# Shaping a minibinder for a COQ10 START domain protein

The target was the Coenzyme Q-binding protein COQ10 START domain-containing protein.

Target sequence: MTTHIQRSALLPYPAQALYDLVNDVASYPQFLPWCSSTEVLESSETHMRARLNVAKGGLSQHFVTRNTLVPGQSIEMNLEEGPFNQLHGVWVFKPLGEKACKISLDLSFDYAGPLVRATLGPLFNQAANTLVDAFCQRAKQNAELKR

Starting binder: SKARLKLYYSLYEKVKKRSNLSDDDLNVVYDFLMKYGGKFSSDSLIDIFEWAFENDDYDSLVEFARGMLQ

The predicted pose of the binder on its target:
Amino acid sequence: MTTHIQRSALLPYPAQALYDLVNDVASYPQFLPWCSSTEVLESSETHMRARLNVAKGGLSQHFVTRNTLVPGQSIEMNLEEGPFNQLHGVWVFKPLGEKACKISLDLSFDYAGPLVRATLGPLFNQAANTLVDAFCQRAKQNAELKR
Amino acid sequence: SKARLKLYYSLYEKVKKRSNLSDDDLNVVYDFLMKYGGKFSSDSLIDIFEWAFENDDYDSLVEFARGMLQ
């Protein structure tokens, strides 16, 4: 059974700035309430490999993603380790002129079994469904601090 | 320039007709089109407003327009 999330948003910030925000995995614990910590394992202009530790309400788990990057344009995420049979996602940053962007996320994943889905599903489904909004709010917060 | 203004008016009137926005919020959309419309291609402007129409989310369109006007 595949969970599928498709979300988009219009933001008055350049595509590169939003790409950099989403690719800054080290900052995730500051604003993603489900994310307790992160560890950047490998990082370059075209590749990001990171461990994300998730915790909420007494539940604790991790996953590792291996991401293929096209700077300023897209982030393709693939699961390396975690409680899923598979996880795949694509962020796209479509520029709307020099100062605005449409961001979109297409994310899909299968839990490793019915027990995993029953125990971790509420945490991960909520995290997935709120992810775009959390980045939008963080982008606004960052823009206000730069004023 | 006459074609561009006709596009702006058409987009504005669609928002006004389809939304429940306050007059203040409608003025934000109008100001965005008049002050910043020329910074976008026609296709990009259409994409922005069609996003709002497809999602029935005019509050997000206003917030976007406010961000551009700052």

Every structure and binding effect here was predicted by computer, and none was measured at the bench.

## Helix 4 and its neighbours

The first step made three substitutions in the binder: D to S at position 47, F to L at 64 and G to Q at 67. On helix 3, D47 had formed a salt bridge with target K94. On helix 4, F64 had rested against target L10, L11, P12 and A100, while G67 grazed P12.

Predicted affinity fell sharply relative to the parent, meaning the best design so far, and no reliable binding pose emerged. Losing a charge pair and an aromatic ring together may have been too costly. The starting design remained the parent.

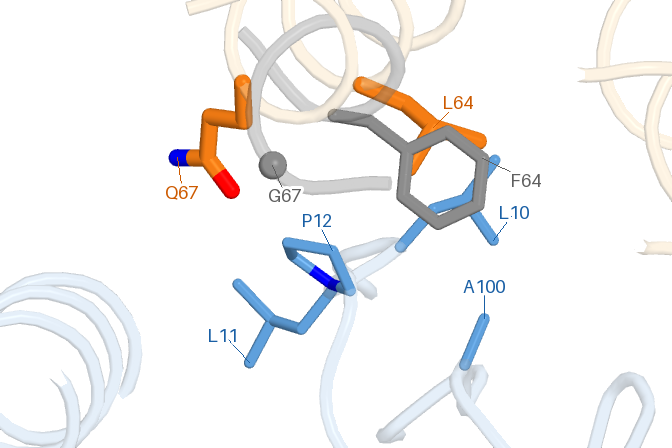
F to L at 64 and G to Q at 67, with old side chains gray, new ones orange, and target L10, L11, P12 and A100 blue. Throughout, dashed lines are the polar contacts of just the one model drawn; only those that persist from model to model count as bonds in the text.

Next came E to Q at position 63, where the glutamate had paired with target K140. The predicted effect was negative. Glutamine, similar in size but uncharged, only brushed the lysine, which suggested that the charge was useful in this parent.

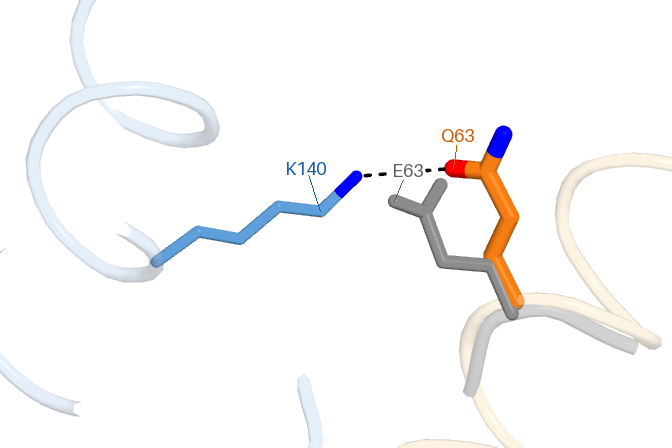
E to Q at 63, beside target K140.

Step three combined Y to R at position 36, I to V at 48 and F to V at 64. Y36 had no lasting target contact, I48 lay against target L10 and L96, and F64 covered the patch around L10 and P12.

Predicted affinity fell. Both valines kept those partners, but the binder shifted. Its W51 gained target K102, its M68 moved from target P12 to A100, its F40 lost A100, and its E63 lost the bridge to K140. Perhaps the shorter side chains forced the helices to resettle.

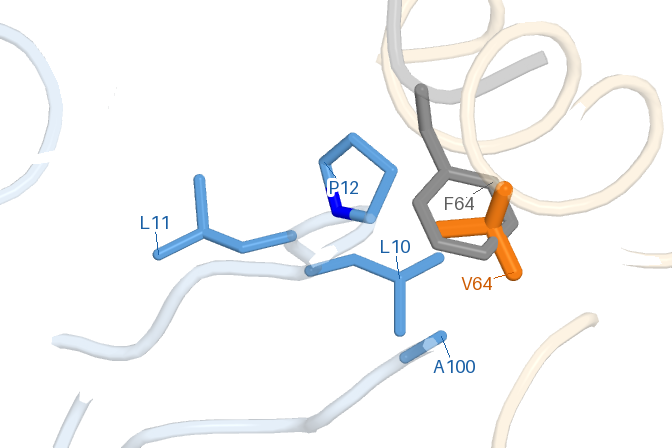
F to V at 64, with target L10, L11, P12 and A100.

## Around target residues 8 to 12

The fourth step changed A to S at position 3, W to F at 51 and M to F at 68. A3 had no stable partner on the target. W51 had hydrogen-bonded to target S8 and lain along S8, A9 and L10, and M68 had leaned on target P12.

The combination was expected to hurt badly, and the binder could not be placed with confidence. Phenylalanine lacks tryptophan's hydrogen-bond donor and is more rigid than methionine, so either aromatic substitution could have contributed.

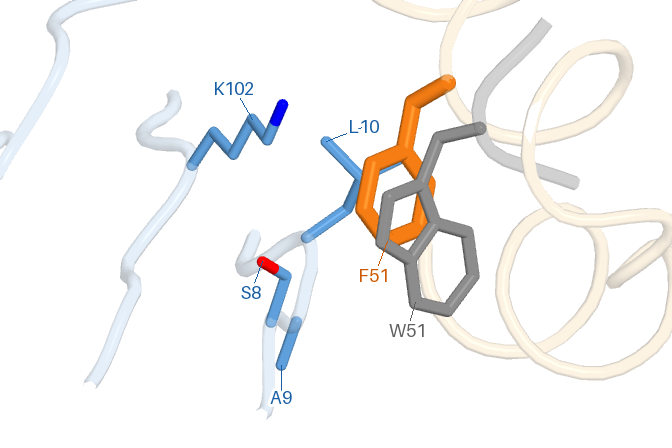
W to F at 51, with target S8, A9, L10 and K102.

Step five changed W to A at position 51, F to S at 64 and M to E at 68. Between them, the old residues had covered the target from S8 to P12. The predicted effect was strongly negative, with no convincing pose. Small or polar side chains presumably made a poor cover for this largely nonpolar stretch.

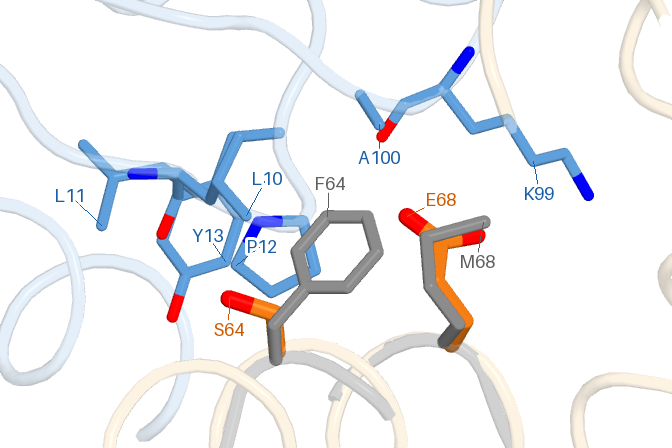
F to S at 64 and M to E at 68, overlaid on the parent's pose near target L10 to Y13, K99 and A100.

Then came K to S at position 2, A to M at 65 and G to D at 67. Of the old residues, only G67 had even a slight regular contact, with target P12.

Predicted affinity was essentially unchanged, and the parent was kept. D67 settled against P12, and binder S44 against target L96. Target A100 traded binder F40 for M68, and the bridge from binder E63 to K140 disappeared. Gains and losses may have cancelled.

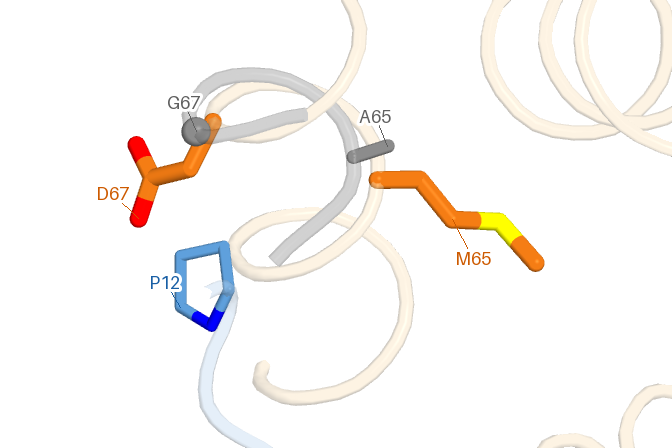
G to D at 67 and A to M at 65, with target P12.

Step seven joined S to T at position 44, I to S at 48 and F to L at 64. S44 had skimmed target L96, while I48 and F64 both pressed on target L10. Predicted affinity fell steeply, and no dependable pose was found. Thinner hydrophobic packing around L10 was a plausible cause, though no substitution was tested alone.

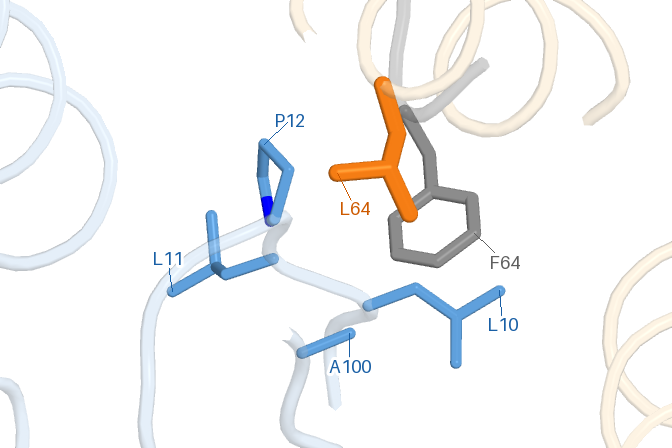
F to L at 64, overlaid on the parent's pose beside target L10, L11, P12 and A100.

The eighth step was M to V at position 68, where methionine had rested on target P12. This was expected to hurt. Valine scarcely reached the proline, so the longer, more flexible side chain probably spanned the gap better.

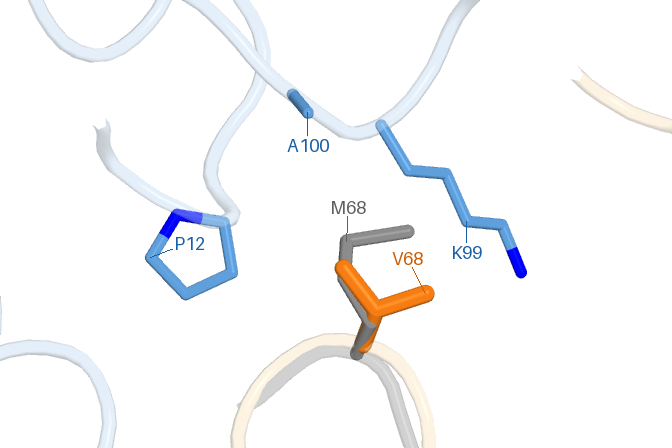
M to V at 68, with target P12, K99 and A100.

## The target's lysines and the nearby proline

Step nine changed D to E at position 47, the binder's salt-bridge partner for target K94. Predicted affinity rose, and this design became the parent. E47 kept that bridge, packed against K94 and formed another bridge with target K102. The extra methylene apparently carried the same negative charge far enough to serve both lysines.

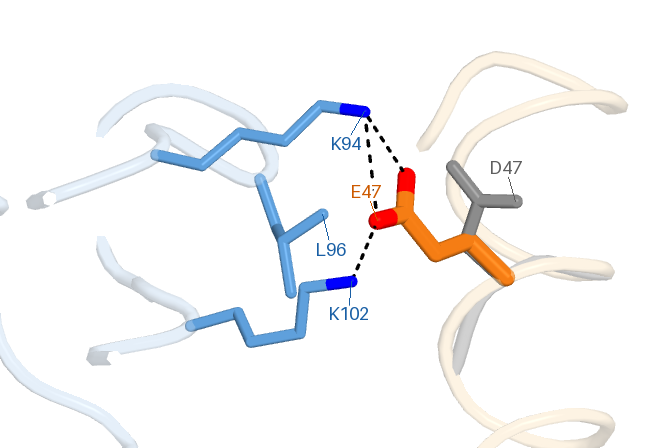
D to E at 47, with target K94, L96 and K102.

On that parent came K to R at position 14, S to G at 60 and G to D at 67. Neither K14 nor S60 had held the target, and G67 lightly touched its P12.

The predicted effect was negative, although D67 again met P12 and binder S44 gained target L96. The contacts did not explain the decline. One possibility was that glycine, which favors flexible backbones, loosened helix 4.

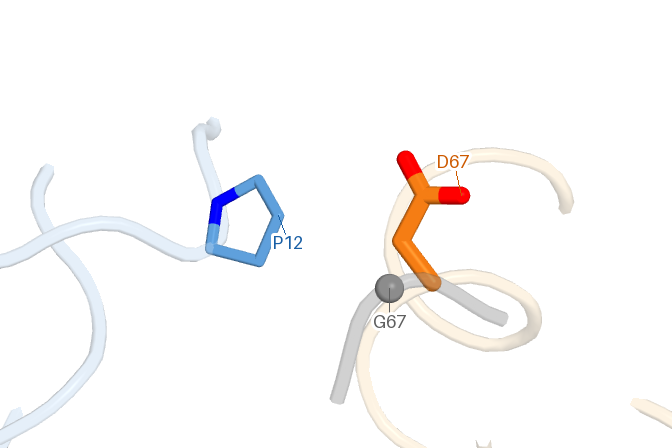
G to D at 67, beside target P12.

Step eleven changed E to L at position 47, F to I at 64 and Q to Y at 70. E47 had bridged target K94 and K102, and F64 had filled the patch by target P12. Q70, at the binder's tail, had packed against target R147 and hydrogen-bonded to it.

These substitutions were expected to hurt greatly, and they left the pose uncertain. Leucine cannot form salt bridges, but the reshaped side chains at 64 and 70 could also have mattered.

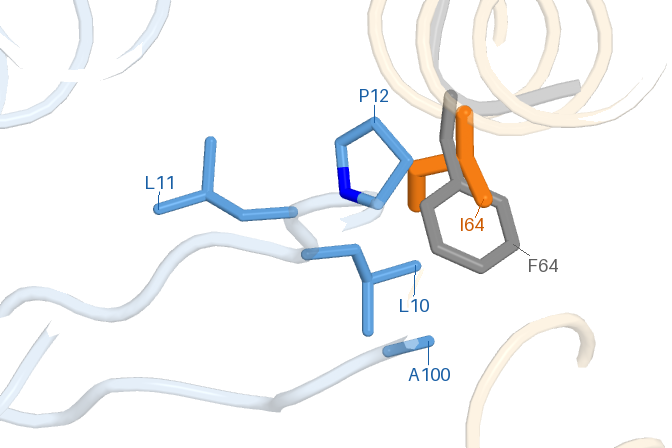
F to I at 64, overlaid on the parent's pose with target L10, L11, P12 and A100.

The twelfth step brought E to W at position 47, I to M at 48 and F to M at 64. The old residues had engaged the target's lysine pair and the nonpolar surface around its L10. Predicted affinity fell a long way, with no trustworthy pose. All the replacements were hydrophobic, suggesting that greasiness could not stand in for matching charge and shape.

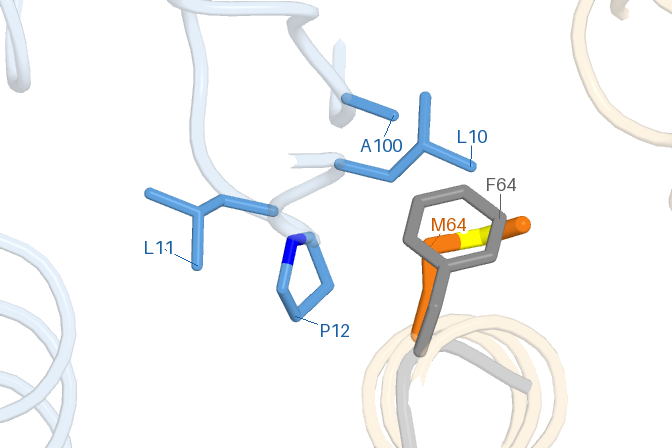
F to M at 64, with target L10, L11, P12 and A100.

## Helix 3 against the target's strands

Step thirteen changed only W to Q at position 51, where the indole had lain across target S8, A9 and L10 and hydrogen-bonded to S8. The predicted effect was strongly negative. Glutamine kept a hydrogen bond to S8 and still touched L10, but lost the packing on S8 and A9. Much of tryptophan's value therefore seemed to lie in its broad, flat ring.

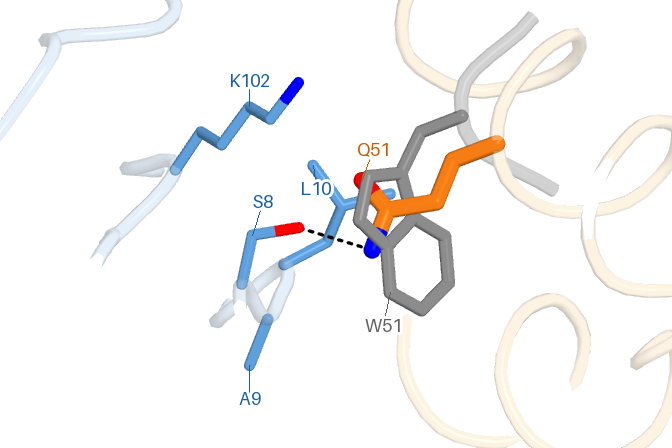
W to Q at 51, with target S8, A9, L10 and K102.

Next was S to A at position 44, on the fringe of target L96. The predicted effect was about neutral, and the parent stayed. Alanine made the same glancing contact, so the serine hydroxyl probably added little.

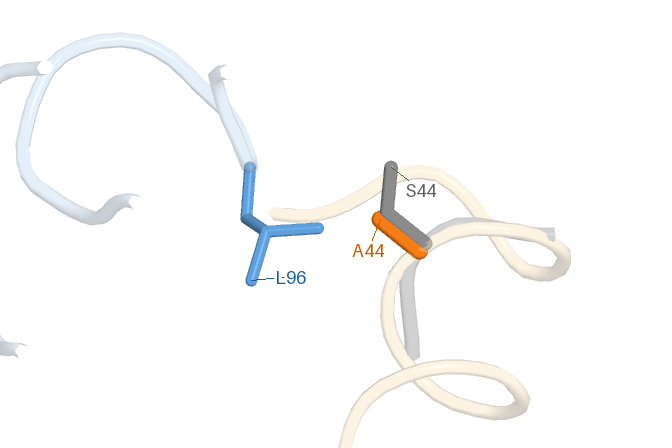
S to A at 44, beside target L96.

Step fifteen combined I to E at position 48, G to L at 67 and M to Y at 68. I48 had sat against target L10 and L96, while G67 grazed target P12 and M68 rested on it. Predicted affinity fell heavily, and no clear pose remained. Burying a charge against leucines was a likely penalty, and extra bulk near the proline may have added to it.

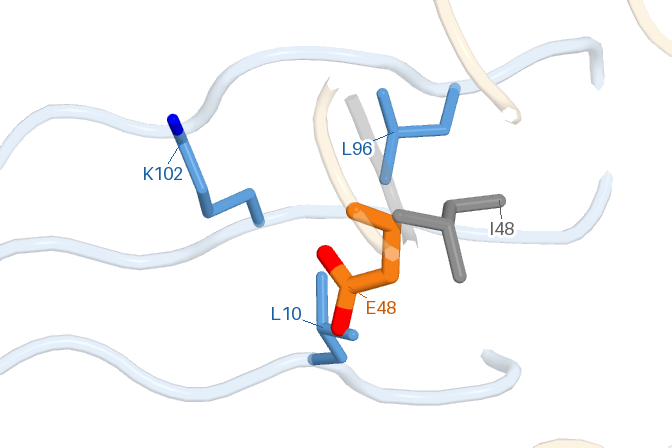
I to E at 48, overlaid on the parent's pose with target L10, L96 and K102.

Step sixteen changed Y to K at position 36, N to R at 55 and D to E at 59. None of the old residues had touched the target consistently.

The set was expected to help, and all three substitutions passed into the new parent. R55 hydrogen-bonded to target S8, K36 and E59 made no lasting contact, and binder E63 lost its bridge to target K140. Arginine's reach offered the most visible explanation, but its contribution could not be separated from the others.

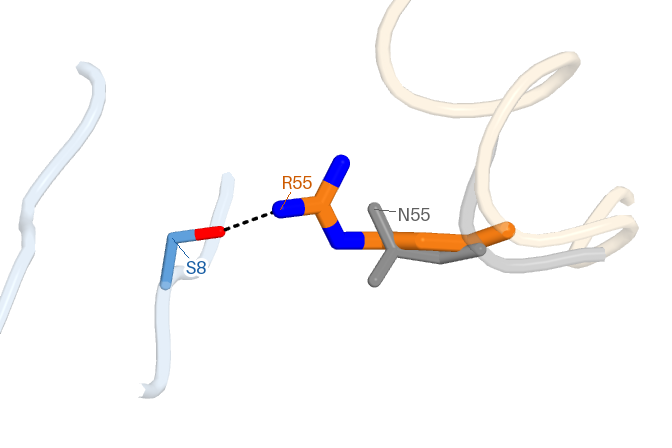
N to R at 55, beside target S8.

Then came K to G at position 39, E to R at 47 and E to V at 63. K39 and E63 had only brushed target G97 and K140, respectively, while E47 paired with target K94 and K102. The predicted effect was severely negative, with no reliable placement. Arginine at 47 probably repelled the lysines that glutamate had attracted, although the other substitutions may have shared the cost.

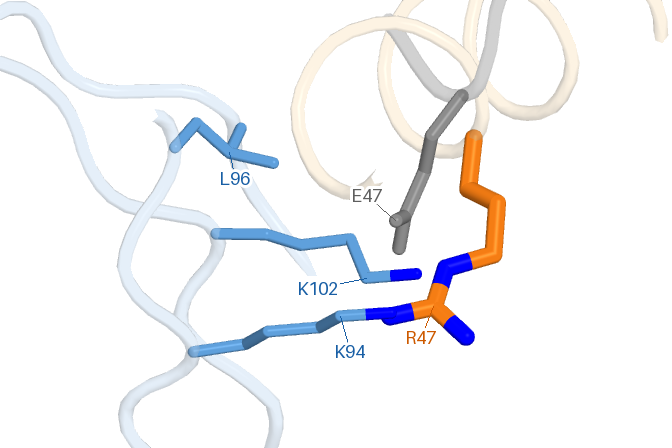
E to R at 47, overlaid on the parent's pose with target K94, L96 and K102.

Step eighteen changed W to F at position 51, R to N at 55 and G to D at 67. W51 and R55 had both hydrogen-bonded to target S8, and G67 had skimmed target P12.

Predicted affinity fell sharply. F51 still covered target S8, A9 and L10, D67 met P12, and binder E63 regained its bridge to K140. However, neither F51 nor N55 hydrogen-bonded to S8. That loss, along with the smaller ring, likely outweighed the gains.

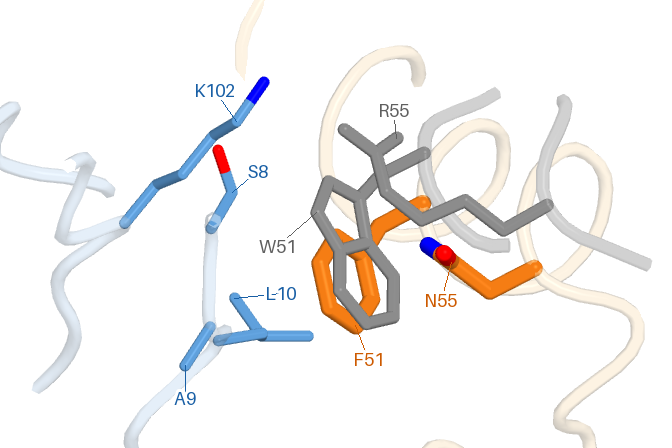
W to F at 51 and R to N at 55, with target S8, A9, L10 and K102.

## The whole interface

The best design came from step sixteen, with predicted affinity far above that of the start. It carried Y to K at position 36, D to E at 47, N to R at 55 and D to E at 59.

Final binder: SKARLKLYYSLYEKVKKRSNLSDDDLNVVYDFLMKKGGKFSSDSLIEIFEWAFERDDYESLVEFARGMLQ

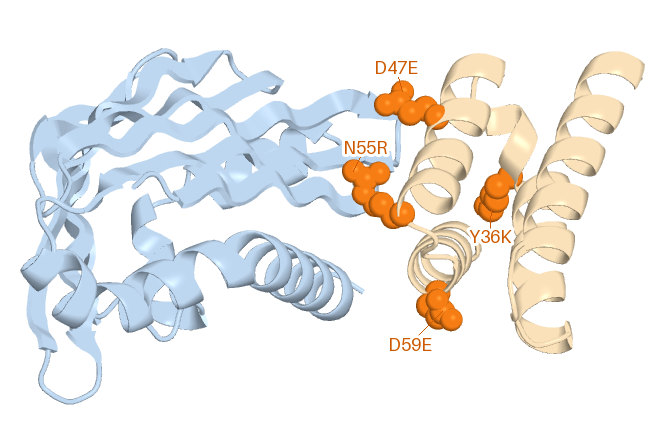
The final complex, with the target pale blue, the binder pale orange, and side chains that differ from the start as orange spheres.

So what did this target want? The predictions favored a well-fitted hydrophobic centre, most clearly tryptophan at binder position 51, lying along target S8 to L10. Beside it, binder I48 met L10 and L96, binder F64 covered L10 to P12 and A100, and a long methionine at 68 reached P12. Positions 48 and 64 were only changed alongside others, and binder F40, against target L96 and A100, was never varied.

Around that centre, the predictions favored long polar side chains: glutamate at 47 for target K94 and K102 and, less certainly, arginine at 55 for S8 and glutamine at 70 for R147. Glutamate was preferred to glutamine at 63, although the best design did without its salt bridge.

They disfavored smaller side chains at 51 and 68, and combinations that shrank the centre, put polar residues at 48, or removed or reversed the charge at 47.